Sequence variants of a minibinder against a LAGLIDADG homing endonuclease

The target is a LAGLIDADG homing endonuclease from Bdelloidea.

Target sequence: MTDIAKVFNIYSTESNQNQENENFDSEQIKRVNASVNQDFSKSYVRIIIKIPQMKTKLNWRKFTRVAKNGLITKATYHGTRVCFEFILNQGKSTETKYEYSSREPFHGPIEYNKSYLKYKDEYIIWFIHKFQPW

Starting binder sequence: SERERRARRGVRRRMARYARELQAVDPERARTLRARFRSLEREYGDDDEGFVRDFEERHEDEIREIIAESRRRAAQ

Predicted structure:
Amino acid sequence: MTDIAKVFNIYSTESNQNQENENFDSEQIKRVNASVNQDFSKSYVRIIIKIPQMKTKLNWRKFTRVAKNGLITKATYHGTRVCFEFILNQGKSTETKYEYSSREPFHGPIEYNKSYLKYKDEYIIWFIHKFQPW
Amino acid sequence: SERERRARRGVRRRMARYARELQAVDPERARTLRARFRSLEREYGDDDEGFVRDFEERHEDEIREIIAESRRRAAQ
Repeated sequence: MTDIAKVFNIYSTESNQNQENENFDSEQIKRVNASVNQDFSKSYVRIIIKIPQMKTKLNWRKFTRVAKNGLITKATYHGTRVCFEFILNQGKSTETKYEYSSREPFHGPIEYNKSYLKYKDEYIIWFIHKFQPW
Repeated sequence: SERERRARRGVRRRMARYARELQAVDPERARTLRARFRSLEREYGDDDEGFVRDFEERHEDEIREIIAESRRRAAQ
């Protein structure tokens, strides 16, 4: 499972629409509610991110659940912090962009390797691997 | 820990069982499932806790759903 590596390689392709569509304000940027547990385990920090109206479906090739109506457009790991962006209903009038950034550094270094996400209806659960137990 | 290694061995036994069950009704998906299991083993290496949690939280229920669906299709 390389979901994190794929997300790391998805730099948002910036839209080259230099003049924003001021009259088309259907996109919304919302900061998410997130629950952080740095002591989830010796190896993992767990972040639970609520994404209202996100739905999931089975992926038979990976034998996992994946988002049905959304996708991650940014997930970055930098030292002791992470950033996350998710787009719900891309291309529709209900399109919404959700953002999360670490407010405080974690108690120690983290790494993208072995980190993973779990999808449930309306939630993304992000398991972030500790570079070393802390 | 020995506790985590024991849990991982339990997961491996269930993995083998699921692969056999799927093989009985959908050999192509069973081959894919076994490849997925090998990939998970490589991905986690000796991180037993991560392996067990990823499998149980992200794969196991979905695998059971796929097996059940495959059995229904084979019975049609």

All structures and binding outcomes are computed predictions, not experimental measurements.

Round 1 applies H59->W + E65->M to the starting binder's third helix, where H59 lies against target F63 and T64, and E65 contacts target L58 and forms a salt bridge with target R65. This variant is predicted to bind less tightly than the start. It cannot be placed reliably on the target, so contacts offer no explanation.

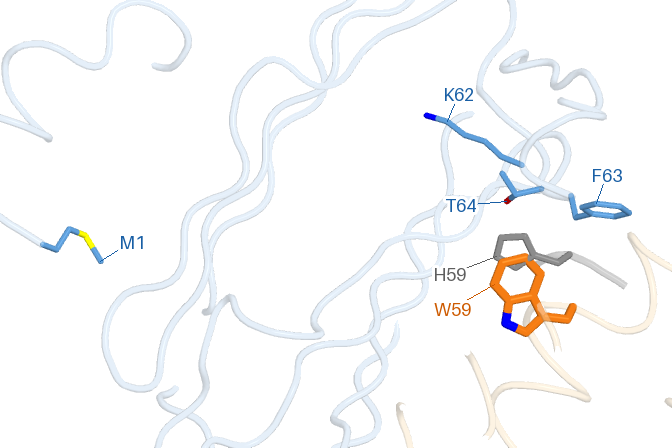
H59->W near target K62, F63 and T64, with the old side chain gray, the new one orange and target residues blue. Only one of the repeated predictions is pictured each time, with dashes for its possible hydrogen bonds; the text follows the consensus of the predictions, so the two can differ.

Round 2 makes the replacement E43->L in helix 2, where the glutamate has no consistent target contact. It makes predicted binding much stronger and is carried forward. L43 only grazes target N113 and K114, but binder Y44 now meets target K114, and binder E4 and E57 gain salt bridges to target K42 and K118, respectively. The benefit may therefore be indirect, through how the binder sits.

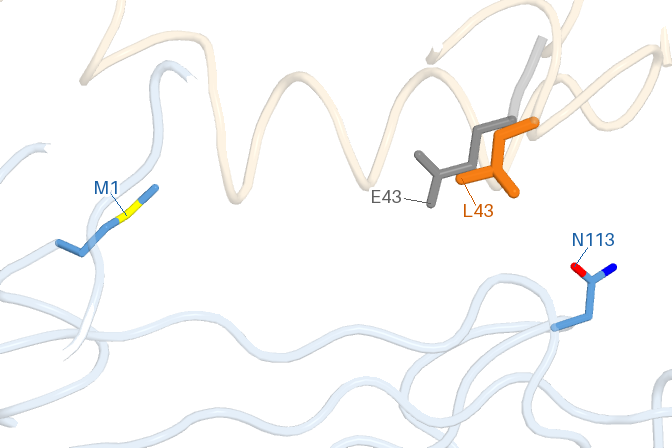
E43->L near target N113.

Round 3 tests E62->R in helix 3, where E62 contacts target L58, F63, T64 and R65. In silico, this should sharply lower affinity relative to the best design so far. R62 keeps those neighbors but brings a positive charge close to target R65, making repulsion a likely cause. The salt bridge from binder D47 to target K114 also disappears.

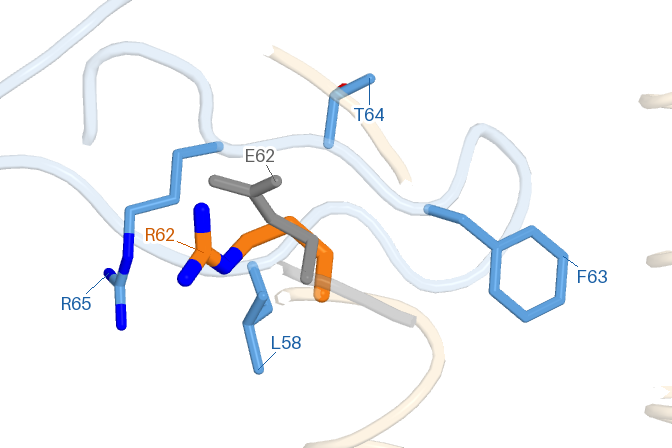
E62->R among target L58, F63, T64 and R65.

Round 4 combines R29->Y + R36->V in helix 2. R29 rests on target W60 and F63, and R36 on target K62 and F63. Set against the best design so far, the variant shows similar predicted binding and is not kept. Both new residues retain these partners, and Y29 hydrogen-bonds to the target W60 backbone. Losses elsewhere, including binder T32 against target F63, may offset that gain.

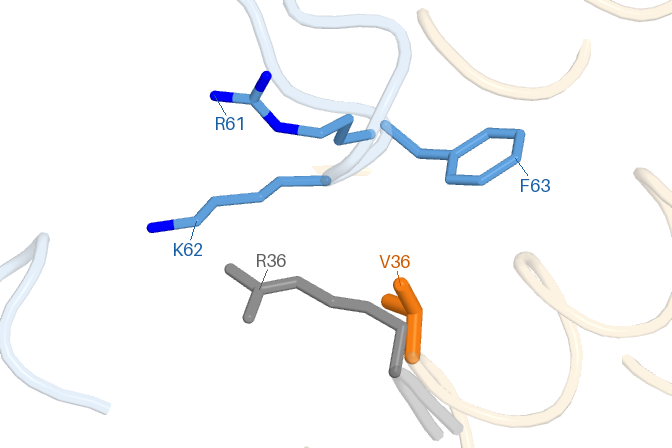
R36->V beside target R61, K62 and F63.

Round 5 introduces R36->V + E49->D + R53->M. R36 contacts target K62 and F63, while in helix 3 E49 hydrogen-bonds to target S41 and S43 and R53 meets target F40 and Y44. This variant is predicted to bind more tightly than the best design so far, and all three replacements are kept. V36 retains target K62, D49 only brushes the serines, and M53 additionally reaches target F127. Nonpolar methionine plausibly suits this aromatic patch better than arginine, although its effect is not isolated.

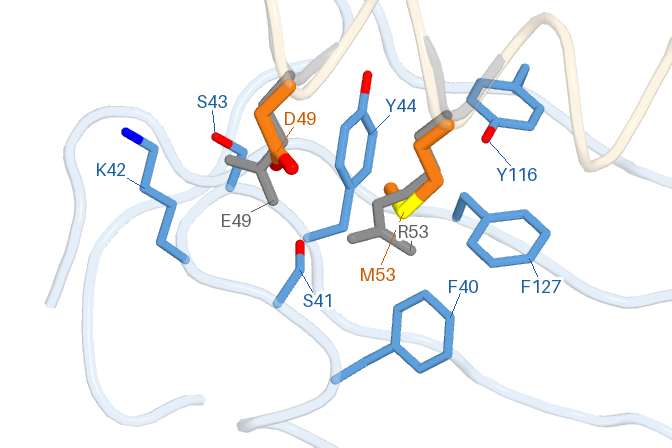
R53->M + E49->D near target F40, S41, S43, Y44 and F127.

Round 6 tests L33->F + M53->E + I63->F. Binder L33 and I63 both touch target F63, and M53 lies against target F40, Y44 and F127. The combination makes predicted binding much weaker. No reliable bound structure emerges; a charge in the aromatic patch and crowding around target F63 are both possible causes.

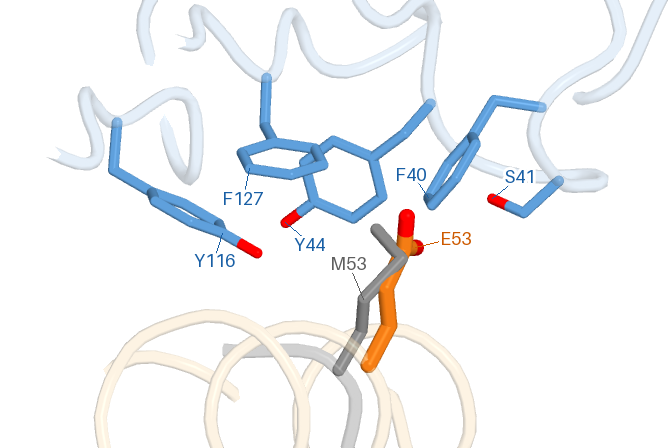
M53->E, overlaid on the earlier design's pose, near target F40, Y44 and F127.

Round 7 applies I63->L to the helix 3 isoleucine that contacts target F63. In silico, this should leave affinity about the same, and I63 stays. Leucine meets the same ring, suggesting that either aliphatic shape fits.

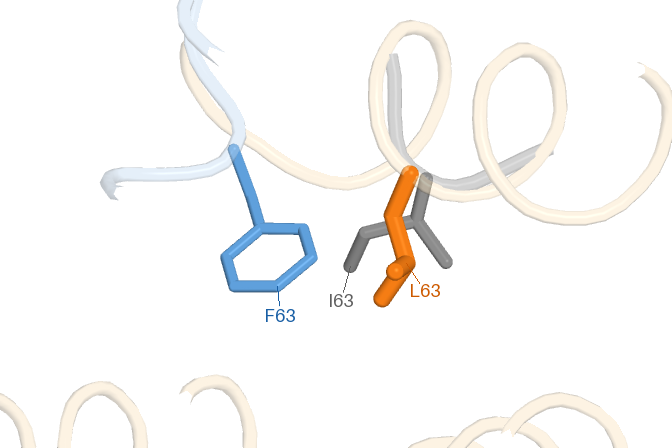
Binder I63->L beside target F63.

Round 8 combines E4->L + H59->Y + I66->V. E4, in helix 1, pairs with target K42, H59 contacts target F63 and T64, and I66 meets target L58, W60 and F63. Compared with the best design so far, predicted binding is indistinguishable, and the variant is set aside. L4 loses the salt bridge, while Y59 and V66 preserve the earlier contacts, which may be why the combination is tolerated.

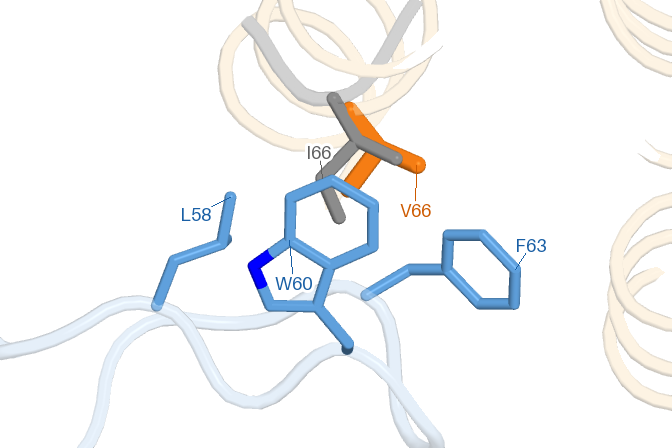
I66->V near target L58, W60 and F63.

Round 9 tests V36->L, where valine touches target K62. This variant is predicted to bind about as tightly as the best design so far, so V36 remains. L36 contacts target F63 instead, and binder H59 trades its packing for hydrogen bonds to the target backbone, apparently an even exchange.

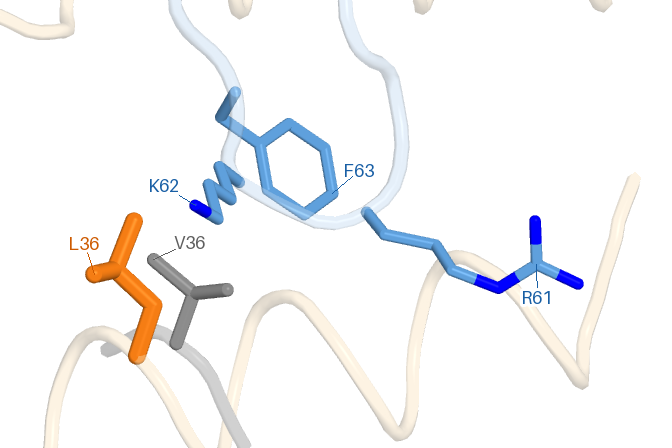
V36->L beside target R61, K62 and F63.

Round 10 introduces E4->L + L43->F. E4 forms the salt bridge to target K42, and L43 grazes target N113 and K114. The pair makes predicted binding no different and is not kept. F43 settles against target K114, while L4 has no lasting contact. The effects may cancel, or both may be small.

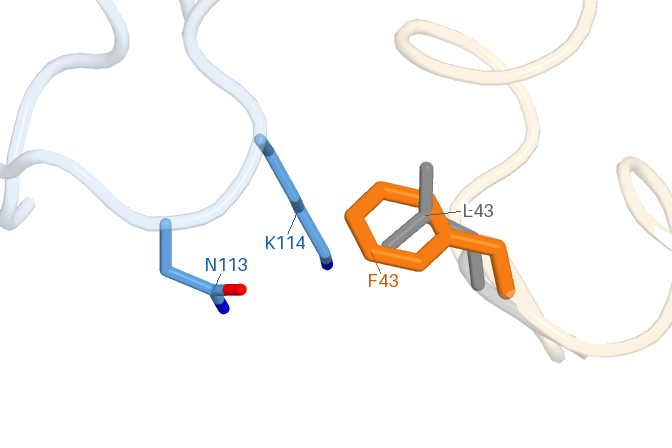
L43->F near target N113 and K114.

Round 11 applies H59->S to the histidine lying against target F63 and T64. In silico, this should greatly lower affinity. Serine scarcely reaches those residues, and the salt bridges from binder E57 and E62 to target K118 and R65 are lost. A ring here probably fills space that helps seat helix 3.

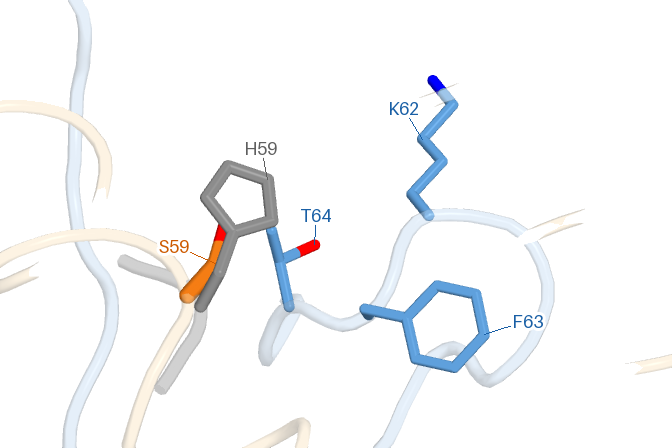
H59->S near target K62, F63 and T64.

Round 12 tests D49->N, where aspartate lightly touches target S41, K42 and S43. Set against the best design so far, the variant has comparable predicted binding, and D49 stays. N49 remains peripheral, and binder E4 loses its salt bridge to target K42, suggesting that neither that pairing nor the charge at position 49 matters much.

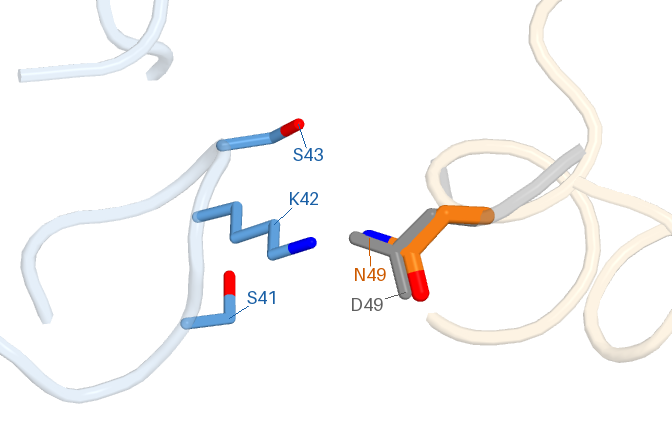
D49->N beside target S41, K42 and S43.

Round 13 combines L43->E + Y44->F in helix 2. L43 brushes target N113 and K114, and binder Y44 rests on that lysine. This variant is predicted to bind less tightly than the best design so far. E43 still grazes target K114 and F44 still lies against it, so the contacts explain little. Round 2 points to the restored glutamate, although the missing hydroxyl could contribute.

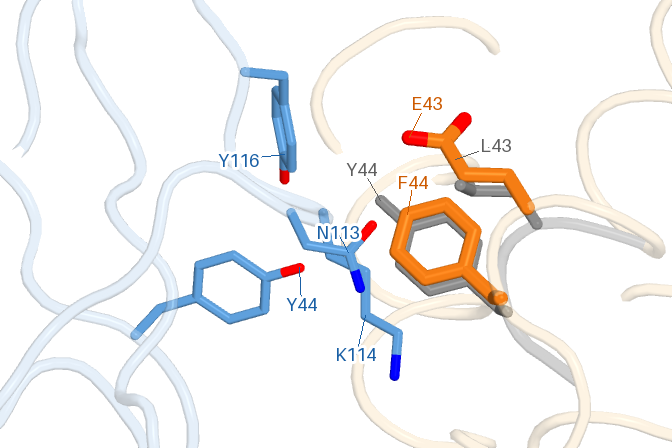
Binder L43->E + Y44->F near target Y44, N113, K114 and Y116.

Round 14 introduces E62->P + E65->W. Both glutamates contact target L58 and form salt bridges with target R65, and E62 also touches target T64. The pair makes predicted binding stronger and is carried forward. P62 lies against target L58, F63 and T64, and W65 against target L58. Binder R29 gains a hydrogen bond to the target W60 backbone, and binder R73 now touches that tryptophan. Nonpolar coverage may outweigh the lost salt bridges, even though proline often strains a helix, but neither replacement can be credited alone.

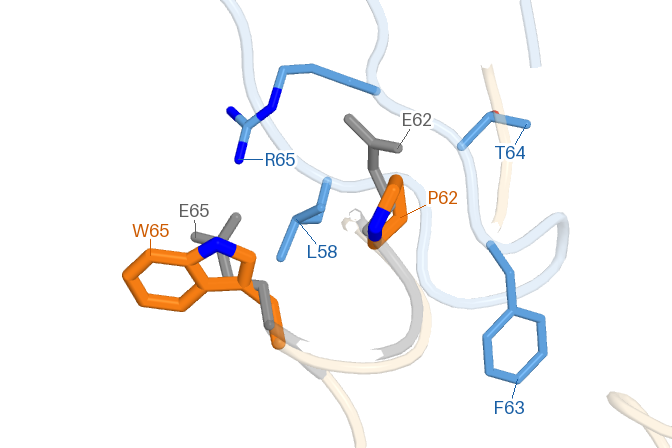
E62->P + E65->W near target L58, F63, T64 and R65.

Round 15 tests R58->W in helix 3, where arginine lies along target Y116 and K118. In silico, this should lower affinity relative to the best design so far. W58 keeps target Y116, exchanges target K118 for T64 and hydrogen-bonds to the target L117 backbone. These contacts do not readily explain the decline.

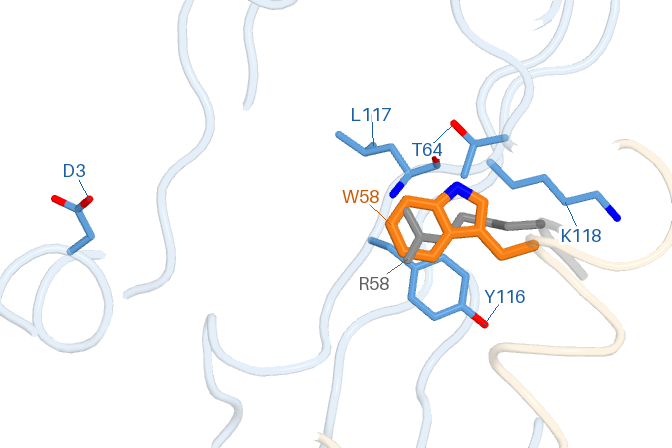
R58->W near target T64, Y116, L117 and K118.

Round 16 combines D49->Q + G50->F + H59->M. D49 grazes target S41 and S43, G50 just reaches target Y44, and H59 contacts target F63 and T64. Compared with the best design so far, predicted binding is far inferior. Q49 stays peripheral and F50 meets target Y44 and K114, but M59 makes only faint contact. Weak packing at position 59 would agree with round 11, although the bulk of F50 may also shift the binder.

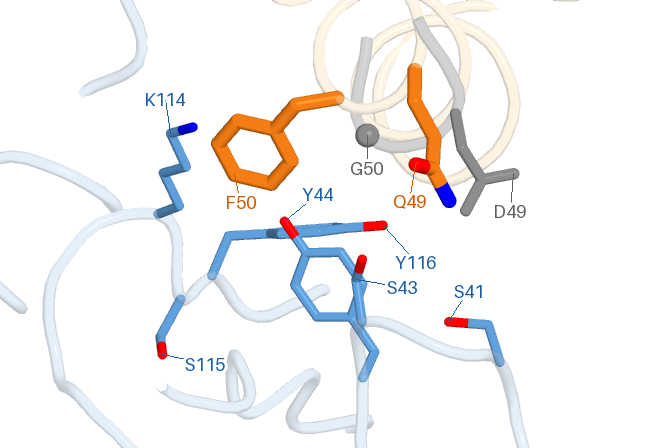
G50->F + D49->Q near target S41, S43, Y44 and K114.

The best design overall comes from round 14 and carries R36->V + E43->L + E49->D + R53->M + E62->P + E65->W. It is predicted to bind far more tightly than the start, and its interface is modelled with confidence.

Final binder sequence: SERERRARRGVRRRMARYARELQAVDPERARTLRAVFRSLERLYGDDDDGFVMDFEERHEDPIRWIIAESRRRAAQ

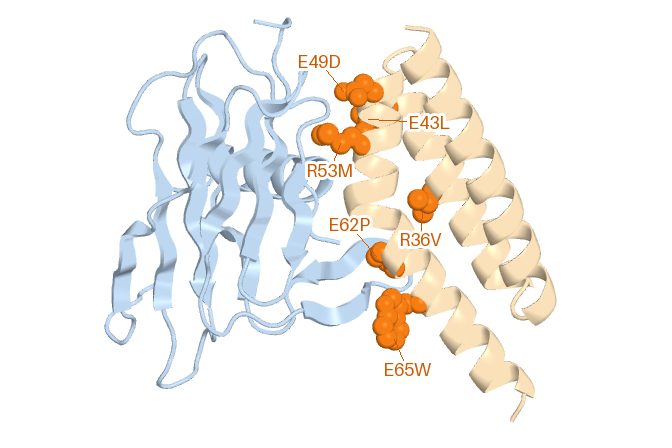
The final complex, with the target pale blue, the binder pale orange and side chains that differ from the start as orange spheres.

The predictions favor a binder whose third helix covers two largely nonpolar target patches. Around target L58, W60 and F63, they favor P62 together with W65, aliphatic residues at binder positions 63 and 66, and histidine at 59, where tyrosine also appears tolerated. Binder R29, T32 and L33 complete this contact from helix 2. At target F40, Y44 and F127, the preferred designs carry methionine at binder position 53. Leucine is strongly favored over glutamate at binder position 43 despite little direct contact, and arginine over tryptophan at 58. Binder D47 and E57 supply acidic partners for target K114 and K118, while binder positions 4, 36 and 49 appear permissive.

The predictions most clearly disfavor a positive charge at binder position 62, beside target R65, and a small side chain at binder position 59. Tryptophan or methionine at 59, glutamate at 53 and phenylalanine at 33, 50 or 63 also merit caution in the binder, although each is tested only alongside other replacements.